User: The target is subunit IIA of a PTS cellobiose transporter from Aerococcus: MKSSEVQQIAFQIILSSANGKTLAHDAIQLMKEDKFEEAEQKLEESNDAFIEAHNAQTELLQSYAGGEEIVMEIIMVHAQDHLMTGMSYRDMALELLEVYKRLANKD

The starting design is an antibody Fv: VH: EVQLQQSGPELVKPGASVKMSCKASGYTLDDPYVNWVKQSHGKSLEWIGRINTDSDNTFYNQKFKGKATLTVDKSSRTAHMELRSLTSADSALYFCVRIEGRFSTAFEYWGQGTTVTVSS VL: DILLTQSPAILSVSPGERVSFSCRASQSVEFDLHWYQQRTNGSPRLVIKYITKLVSGIPSRFSGSGSGTDFTLSINSVESEDIADYYCQQGLSLPLTFGGGTKLEIK

The two are predicted to dock like this:
């Protein structure tokens, strides 16, 4: 796999991860306003963005497992950081949804 | 409306080879891969492998290495699978399959299948 | 190879009943678990992708759930047109693998 192809995959991961994180952040803001249905919709959109990022990474890993030589680029290392931190952020937003729902019920 | 059109059924003798085709019709597919799946009469599905129609790079399921050969005719963008040294175990329905979009891992598009019958 | 085990081999239910199909993976498949319907003499048709995502044109009575290694396809109220074989498939790791299938019968 050529360096330019690795770079294109890395940019896709970064863009999709950034979008997914933004959507999860928007969901948290909606939770603060007790708009739980809207927050859940944003979290679903966030999940779709992270599936897109995951799929780009999966193609790279499958090519590697298939015996293709992959030229490792520093931008791909950066893309992994975006993906991992973004997914963790979304997972925490899912937990926060349950917390905010319990808080709304106790008030 | 993307359709994957496969070649017709084949009746062949043991030890022979067969070559089947798969061509996309309708609108453009961004995905370069053509995947092949075997369905035995017991209805089990087995992924045979895939070919990148732009680069000719192939990946085979280890079970089918030496049995199947995947190629592409770049002028017509038609994918082919050849099965060699046929036995009754190779009698099955063979699908070509593709994804929608660029990075999906789900098979949205399935050909109608090519039946191979090895007379023994 | 990731083994997908579907159970039971045959489900026999009355029209209008809820039915659930089980798929277990030998290791995590992350998001990459998909469900197909195959009617007699037909090609497989994608019904659920990425565990929970209903494919366009598939009736809303179909749903998917699960995570990690345990996955479920459900039909809320079975109709006669749902008579088919159902397969799960993982898209994460090469070789791509399918479950052995579950046949749905309407008594």
């Amino acid at each position: 796999m050529k360096s330019s192809e690795v770079q294109q995959i890395a940019f896709q991961i970064i863009l999709s991860s950034a979008n997914g994180k933004t959507l999860a952040h928007d969901a948290i803001q909606l939770m603060k306003e007790d708009k739980f249905e809207e927050a859940e919709q944003k979290l679903e959109e966030s999940n779709d963005a992270f599936i897109e990022a995951h799929n780009a990474q999966t193609e790279l890993l499958q090519s590697y497992a298939g015996g293709e030589e992959i030229v490792m680029e520093i931008i791909m290392v950066h893309a992994q950081d975006h993906l991992m931190t973004g997914m963790s952020y979304r997972d925490m937003a899912l937990e926060l949804l349950e917390v905010y729902k319990r808080l709304a019920n106790k008030d | 409306e993307v359709q994957l059109q496969q070649s017709g059924p084949e009746l062949v003798k043991p030890g022979a080879s067969v070559k089947m085709s798969c061509k996309a019709s309708g609108y453009t597919l961004d995905d370069p891969y053509v995947n092949w799946v075997k369905q035995s009469h017991g209805k089990s599905l087995e992924w045979i492998g895939r070919i990148n129609t732009d680069s000719d790079n192939t990946f085979y399921n280890q079970k089918f290495k030496g049995k199947a050969t995947l190629t592409v005719d770049k002028s017509s963008r038609t994918a082919h699978m050849e099965l060699r040294s046929l036995t009754s175990a190779d009698s099955a329905l063979y699908f070509c399959v593709r994804i929608e979009g660029r990075f999906s891992t789900a098979f949205e598009y399935w050909g109608q299948g090519t039946t191979v019958t090895v007379s023994s | 190879d990731i083994l997908l085990t579907q159970s039971p081999a045959i489900l026999s239910v009355s029209p209008g009943e809820r039915v659930s199909f089980s798929c277990r993976a030998s290791q995590s498949v992350e998001f990459d678990l998909h469900w197909y319907q195959q009617r007699t003499n037909g090609s497989p048709r994608l019904v659920i992708k990425y565990i929970t995502k209903l494919v366009s044109g598939i009736p809303s009575r179909f749903s998917g759930s699960g995570s990690g290694t345990d996955f479920t396809l459900s039909i809320n109220s079975v109709e006669s047109e749902d008579i088919a074989d159902y397969y799960c498939q993982q898209g994460l790791s090469l070789p791509l693998t399918f479950g052995g299938g579950t046949k749905l019968e309407i008594k």

How does it sit?

Model: All structures and outcomes here are computed, not measured. Numbering runs sequentially along each chain, and residues without a heavy-chain or light-chain label are the target's.

The Fv lies along a mostly helical surface. Light-chain CDR1 and CDR2 cover Ile51, His54 and Asn55, heavy-chain CDR3 lies against Asn55, Ala56 and Glu59, and both chains meet Gln62.

User: The first trial is light-chain Asp32Gln. The aspartate packs against His54 and hydrogen-bonds to it. What happens?

Model: It ranks better and becomes the parent, the base for further changes. Glutamine keeps those contacts and adds hydrogen bonds to Asn55 and Thr58, probably because it reaches farther and can both donate and accept.

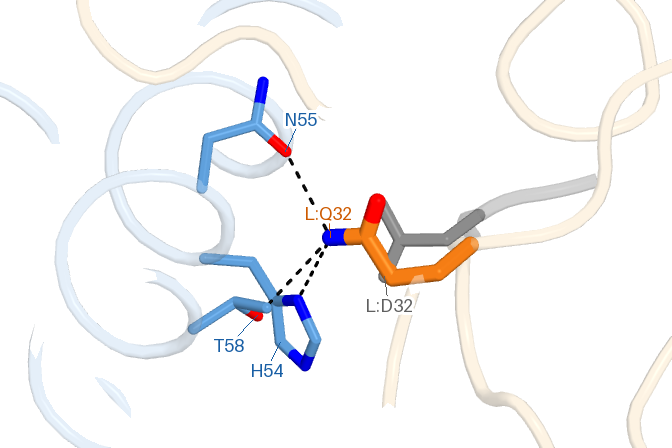
Light-chain Asp32Gln beside His54, Asn55 and Thr58, with the old side chain gray, the new one orange and target residues blue. Dashes in these pictures mark polar contacts in a single prediction; the text counts only contacts that most of the models share.

User: What about heavy-chain Phe59Ser with light-chain Phe31Val, Gln32Asn and Tyr50Trp? Heavy-chain Phe59 rests on Ala65 and Gly66, while the light-chain trio covers Ile51, His54, Asn55, Thr58 and Met87.

Model: Computed binding goes far down, and no reliable pose emerges. Shortening several contacting side chains may remove too much support, but no single change can be blamed.

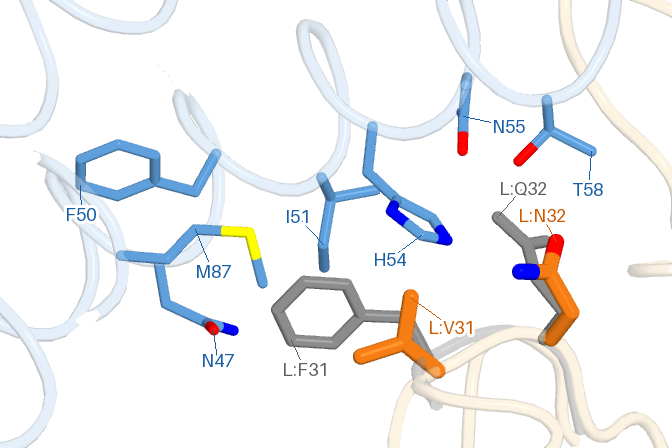
Light-chain Phe31Val and Gln32Asn near Ile51, His54, Asn55 and Met87.

User: Next come heavy-chain Tyr33Phe and Phe103Ile with light-chain Glu30Leu and Ser93Gly. Heavy-chain Phe103 lies against Ile9, Asn55, Ala56 and Glu59, light-chain Glu30 hydrogen-bonds to His54, and the others only graze the target.

Model: This ranks far worse. Of those partners, isoleucine keeps only Asn55, and light-chain positions 30 and 32 both lose their hydrogen bonds to His54. Either loss could matter.

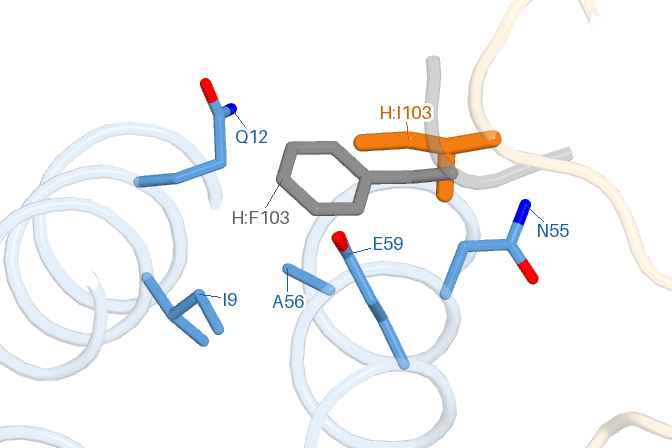
Heavy-chain Phe103Ile near Ile9, Asn55, Ala56 and Glu59.

User: And heavy-chain Asn57His, where asparagine hydrogen-bonds to Glu68 in a target loop?

Model: It ranks about the same, so the parent stays. Histidine packs against Glu68 instead, suggesting that this hydrogen bond is replaceable.

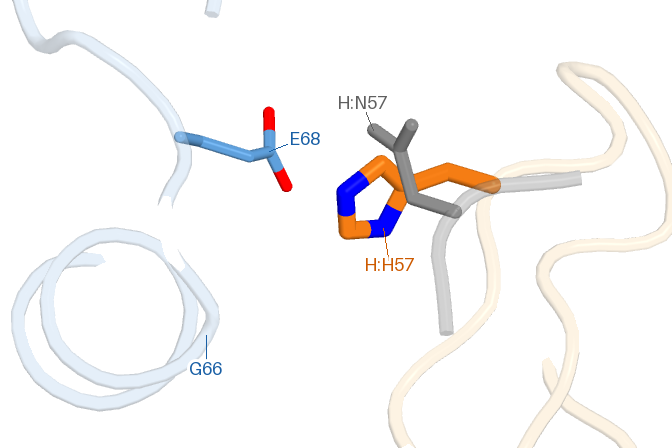
Heavy-chain Asn57His beside Gly66 and Glu68.

User: Take heavy-chain Asn57Lys, Thr58Arg and Phe103Asp with light-chain Lys53Arg. Heavy-chain Asn57 and Phe103 sit as before, heavy-chain Thr58 has no lasting contact, and light-chain Lys53 pairs with Glu44 and Asp48 and touches Ile51.

Model: The combination underperforms in silico. Lysine packs on Glu68, and light-chain Arg53 retains only Asp48. Aspartate keeps a backbone hydrogen bond to Asn55 but loses the ring's packing and puts negative charge near Glu59, both plausible costs.

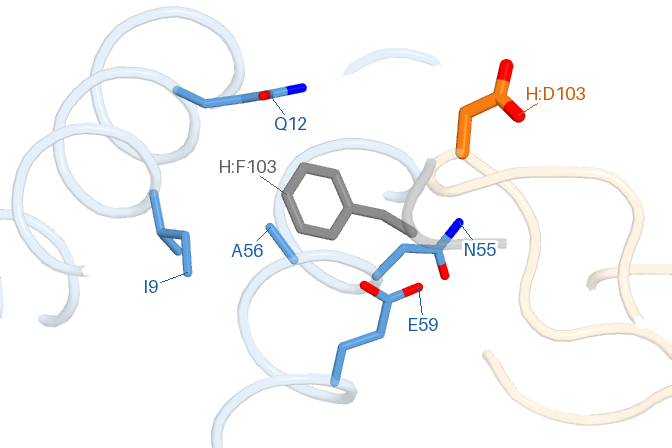
Heavy-chain Phe103Asp near Ile9, Asn55, Ala56 and Glu59.

User: How about heavy-chain Arg102Lys with light-chain Phe31Met? In the parent, the arginine hydrogen-bonds to Gln8, and the phenylalanine packs on Ile51, His54 and Met87.

Model: Computed binding goes up, and both changes carry forward. Lysine makes no stable contact here, while methionine keeps the ring's partners and adds Phe50. A flexible side chain may suit this largely hydrophobic patch, though neither change appears alone.

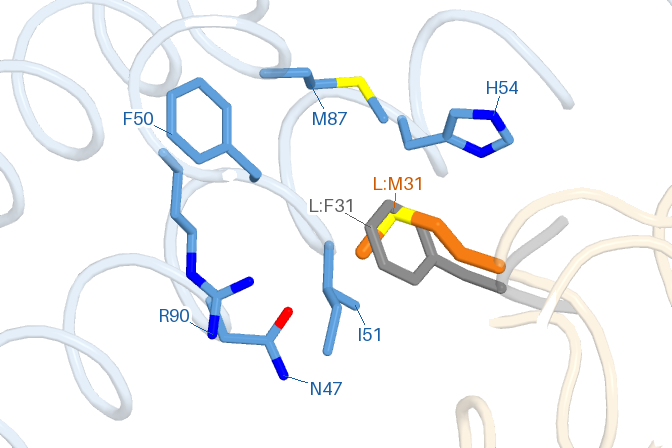
Light-chain Phe31Met among Phe50, Ile51, His54 and Met87.

User: Light-chain Leu92 hydrogen-bonds to Gln62 through its backbone. What does Leu92Val do?

Model: It ranks worse. The hydrogen bond remains, so the contacts don't explain the drop.

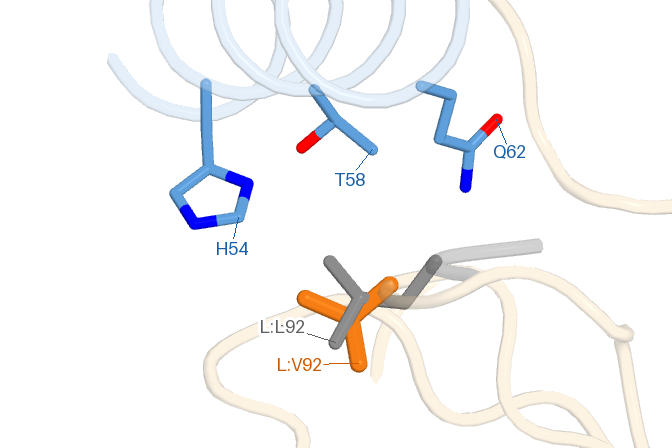
Light-chain Leu92Val near His54, Thr58 and Gln62.

User: Now heavy-chain Ser55Asn and Phe103Tyr. The serine has no persistent contact, and the ring packs on Asn55, Ala56 and Glu59.

Model: The pair outperforms the parent in silico and replaces it. Tyrosine adds packing against Gln12, while the new asparagine stays off the target. The ring's added reach is the likelier cause, perhaps because a hydroxyl suits that polar edge.

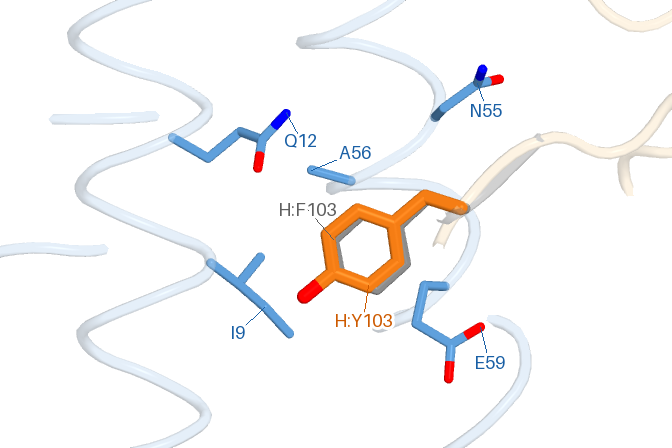
Heavy-chain Phe103Tyr beside Gln12, Asn55, Ala56 and Glu59.

User: What of heavy-chain Ser104Arg, where serine brushes Asn55, with light-chain Leu92Arg at the backbone contact to Gln62?

Model: Computed binding falls sharply. Both arginines only skim the target, that backbone hydrogen bond disappears, and heavy-chain Tyr33 loses its hold on Glu59. Their bulk may shift the loops.

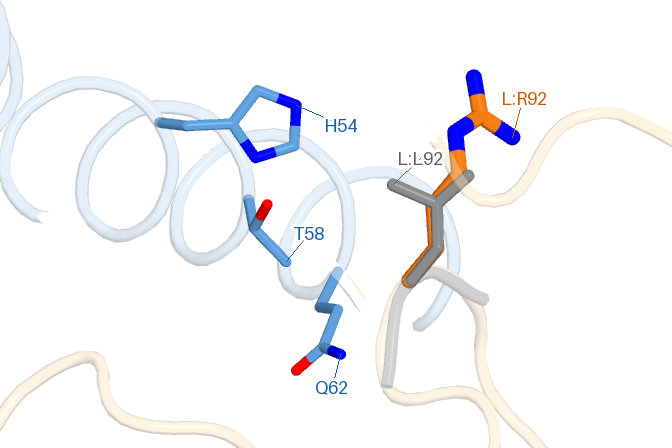
Light-chain Leu92Arg near His54, Thr58 and Gln62.

User: Consider heavy-chain Asp31Ser and Glu108Asp with light-chain Gly91Ala and Ser93Phe. The heavy-chain pair has no regular contact. The glycine's backbone hydrogen-bonds to Gln62, which the serine grazes.

Model: This ranks better and is the new parent. The changed positions keep similar contacts, while heavy-chain Tyr103 gains Ile9 and light-chain Met31 loses Met87. Alanine might steady its loop, but the contacts offer no clear explanation.

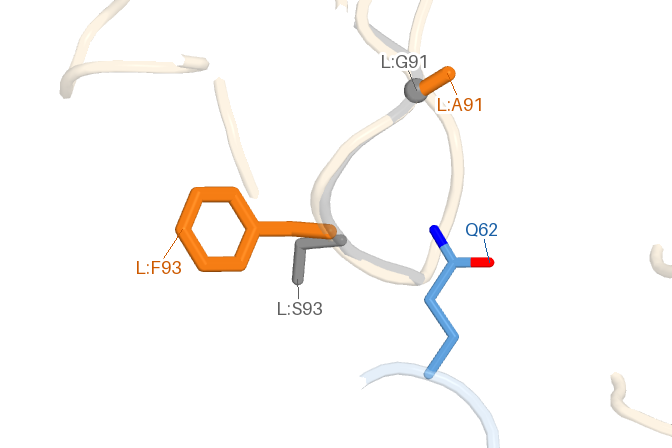
Light-chain Gly91Ala and Ser93Phe beside Gln62.

User: Then heavy-chain Tyr33Gly and Tyr103Asn with light-chain Tyr50Thr and Leu92Arg? In that order, the old residues hold Glu59, span Ile9, Gln12, Asn55, Ala56 and Glu59, contact Ile51 and Asn55, and hydrogen-bond to Gln62.

Model: It underperforms by a wide margin in silico. Glycine loses Glu59, asparagine has only a backbone hydrogen bond to Asn55, and threonine keeps just Ile51. Arginine trades Gln62 for His54, Gln57 and Thr58, which apparently cannot offset the lost aromatic packing.

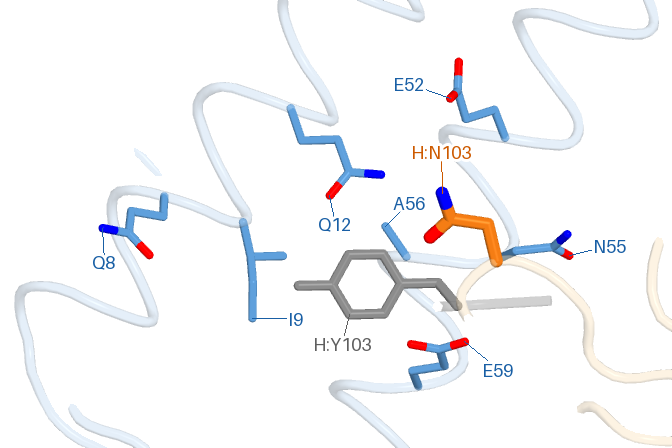
Heavy-chain Tyr103Asn near Ile9, Gln12, Asn55, Ala56 and Glu59.

User: Another trial combines heavy-chain Arg50Tyr and Phe59Leu with light-chain Glu30Asp and Phe93Leu. The old heavy-chain residues hydrogen-bond to Gln62 and pack on Gly66, respectively. The light-chain ones hold His54 and brush Gln62.

Model: It ranks far worse, with no trustworthy pose to inspect. Disturbing the Gln62 and His54 contacts together may be too much.

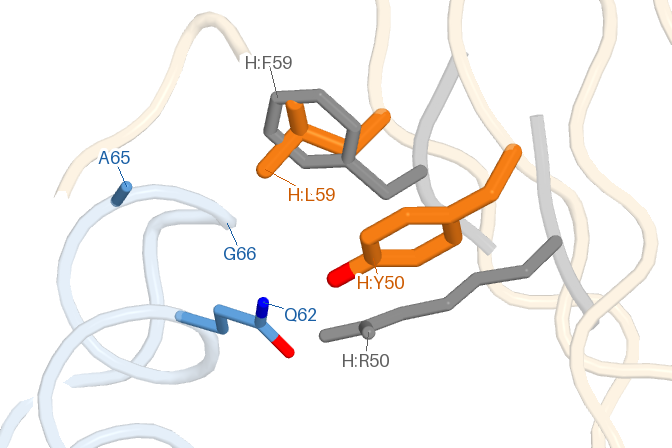
Heavy-chain Phe59Leu and Arg50Tyr near Gln62, Ala65 and Gly66.

User: What about heavy-chain Ser104Asp and Thr105Pro, both lightly touching Asn55, with light-chain Glu30Tyr and Tyr50Phe, where the old residues hydrogen-bond to His54 and Asn55, respectively?

Model: Computed binding drops steeply. Both light-chain rings pack against the target, but those hydrogen bonds vanish, suggesting that packing cannot replace them. Proline may also distort heavy-chain CDR3.

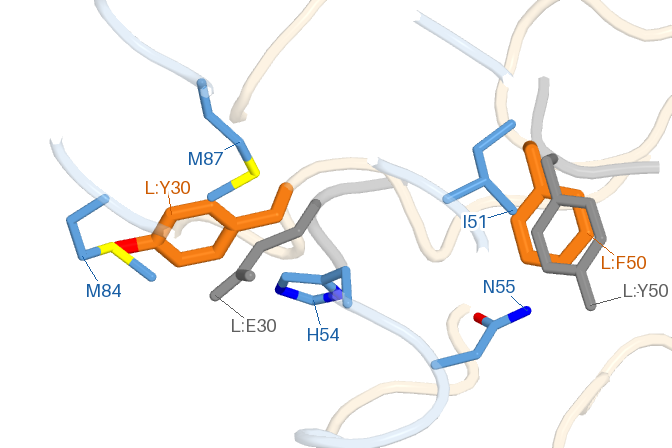
Light-chain Tyr50Phe and Glu30Tyr near Ile51, His54, Asn55 and Met87.

User: Next are heavy-chain Lys102Tyr and Tyr103Phe with light-chain Glu30Asp and Leu94Tyr. The lysine now hydrogen-bonds to Gln8, its neighbor spans the same patch, the glutamate holds His54, and the leucine packs on Gln62.

Model: The set ranks far worse. Heavy-chain Phe103 and light-chain Tyr94 preserve the packing, but the Gln8 contact goes, and heavy-chain Arg50 releases Gln62. Light-chain Asp30 and Gln32 both miss His54, so aspartate may be too short.

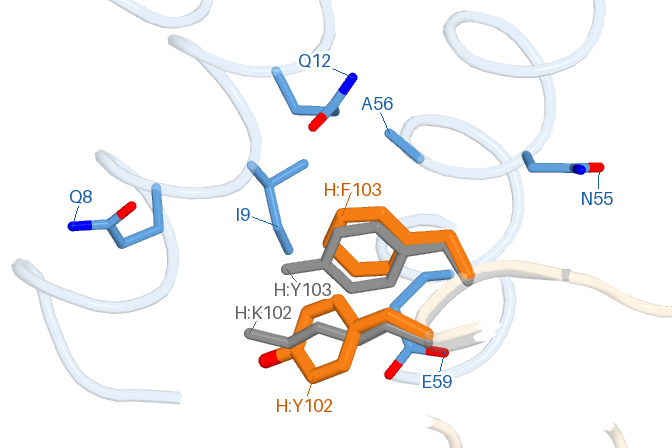
Heavy-chain Tyr103Phe and Lys102Tyr near Gln8, Gln12, Asn55 and Glu59.

User: And heavy-chain Phe59Arg with light-chain Gln32His? The ring rests on Gly66, and the glutamine hydrogen-bonds to His54, Asn55 and Thr58.

Model: They underperform badly in silico. Arginine still packs on Gly66 and adds a hydrogen bond to the Gln62 backbone, while histidine loses the one to Asn55. That loss may contribute, but the contacts hardly explain so large a fall.

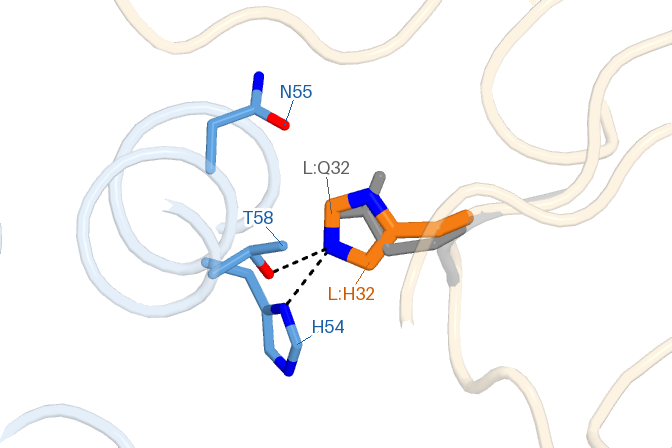
Light-chain Gln32His beside His54, Asn55 and Thr58.

User: How do heavy-chain Ser104Gly and light-chain Lys53Arg fare? The serine grazes Asn55, and the lysine pairs with Asp48 and packs on Ile51.

Model: Computed binding is essentially unchanged, and the parent stays. The contacts persist, suggesting that either positive side chain serves Asp48.

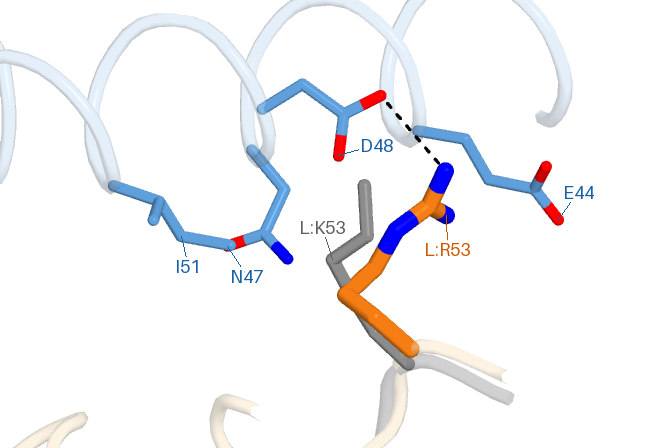
Light-chain Lys53Arg near Asp48 and Ile51.

User: Take heavy-chain Arg50Tyr and Phe59Leu, at the Gln62 and Gly66 contacts, with light-chain Gln32Lys and Tyr50Phe, where both old residues hydrogen-bond to Asn55.

Model: This ranks far worse and yields no dependable pose. The same heavy-chain pair appears in an earlier trial without one, which makes it suspect, though the light-chain changes could also contribute.

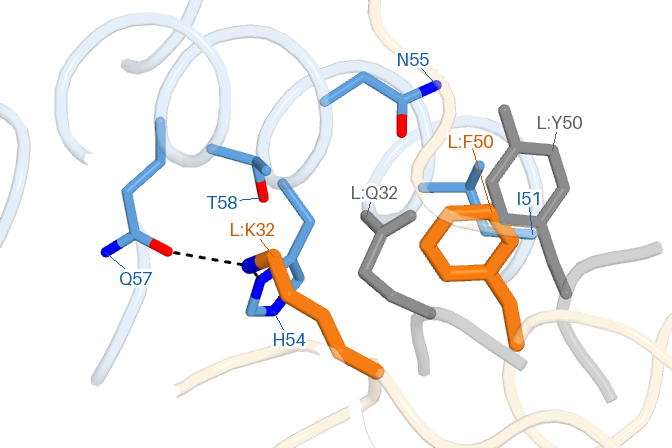
Light-chain Gln32Lys and Tyr50Phe near Ile51, His54, Asn55 and Thr58.

User: Which design is best overall?

Model: The parent from the tenth trial, which ranks far better than the start and has a confidently predicted interface. It carries heavy-chain Asp31Ser, Ser55Asn, Arg102Lys, Phe103Tyr and Glu108Asp, with light-chain Phe31Met, Asp32Gln, Gly91Ala and Ser93Phe.

Its sequence is: VH: EVQLQQSGPELVKPGASVKMSCKASGYTLDSPYVNWVKQSHGKSLEWIGRINTDNDNTFYNQKFKGKATLTVDKSSRTAHMELRSLTSADSALYFCVRIEGKYSTAFDYWGQGTTVTVSS VL: DILLTQSPAILSVSPGERVSFSCRASQSVEMQLHWYQQRTNGSPRLVIKYITKLVSGIPSRFSGSGSGTDFTLSINSVESEDIADYYCQQALFLPLTFGGGTKLEIK

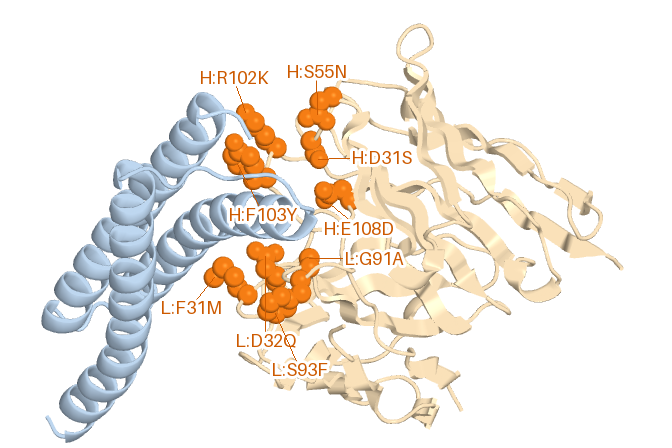
The final complex, with the target pale blue, the binder pale orange and side chains that differ from the start as orange spheres.

User: What does this target want from a binder?

Model: The predictions favor polar side chains that reach His54, Asn55 and Thr58: light-chain Gln32, the only improvement seen in isolation, alongside light-chain Glu30 and Tyr50. They favor methionine at light-chain 31 against Ile51, and a positive charge at light-chain 53 for Asp48.

On the heavy chain, they favor tyrosine at 103 across Ile9, Gln12, Asn55, Ala56 and Glu59, Tyr33 on Glu59, and Phe59 over Gly66. Gln62 is best left with heavy-chain Arg50, light-chain Leu94 and the backbone of light-chain Ala91 and Leu92.

They disfavor removing those rings, shortening light-chain Glu30, giving up the central hydrogen bonds, and placing valine or arginine at light-chain 92. Apart from the valine, these warnings come from combined changes, so each position's share remains uncertain.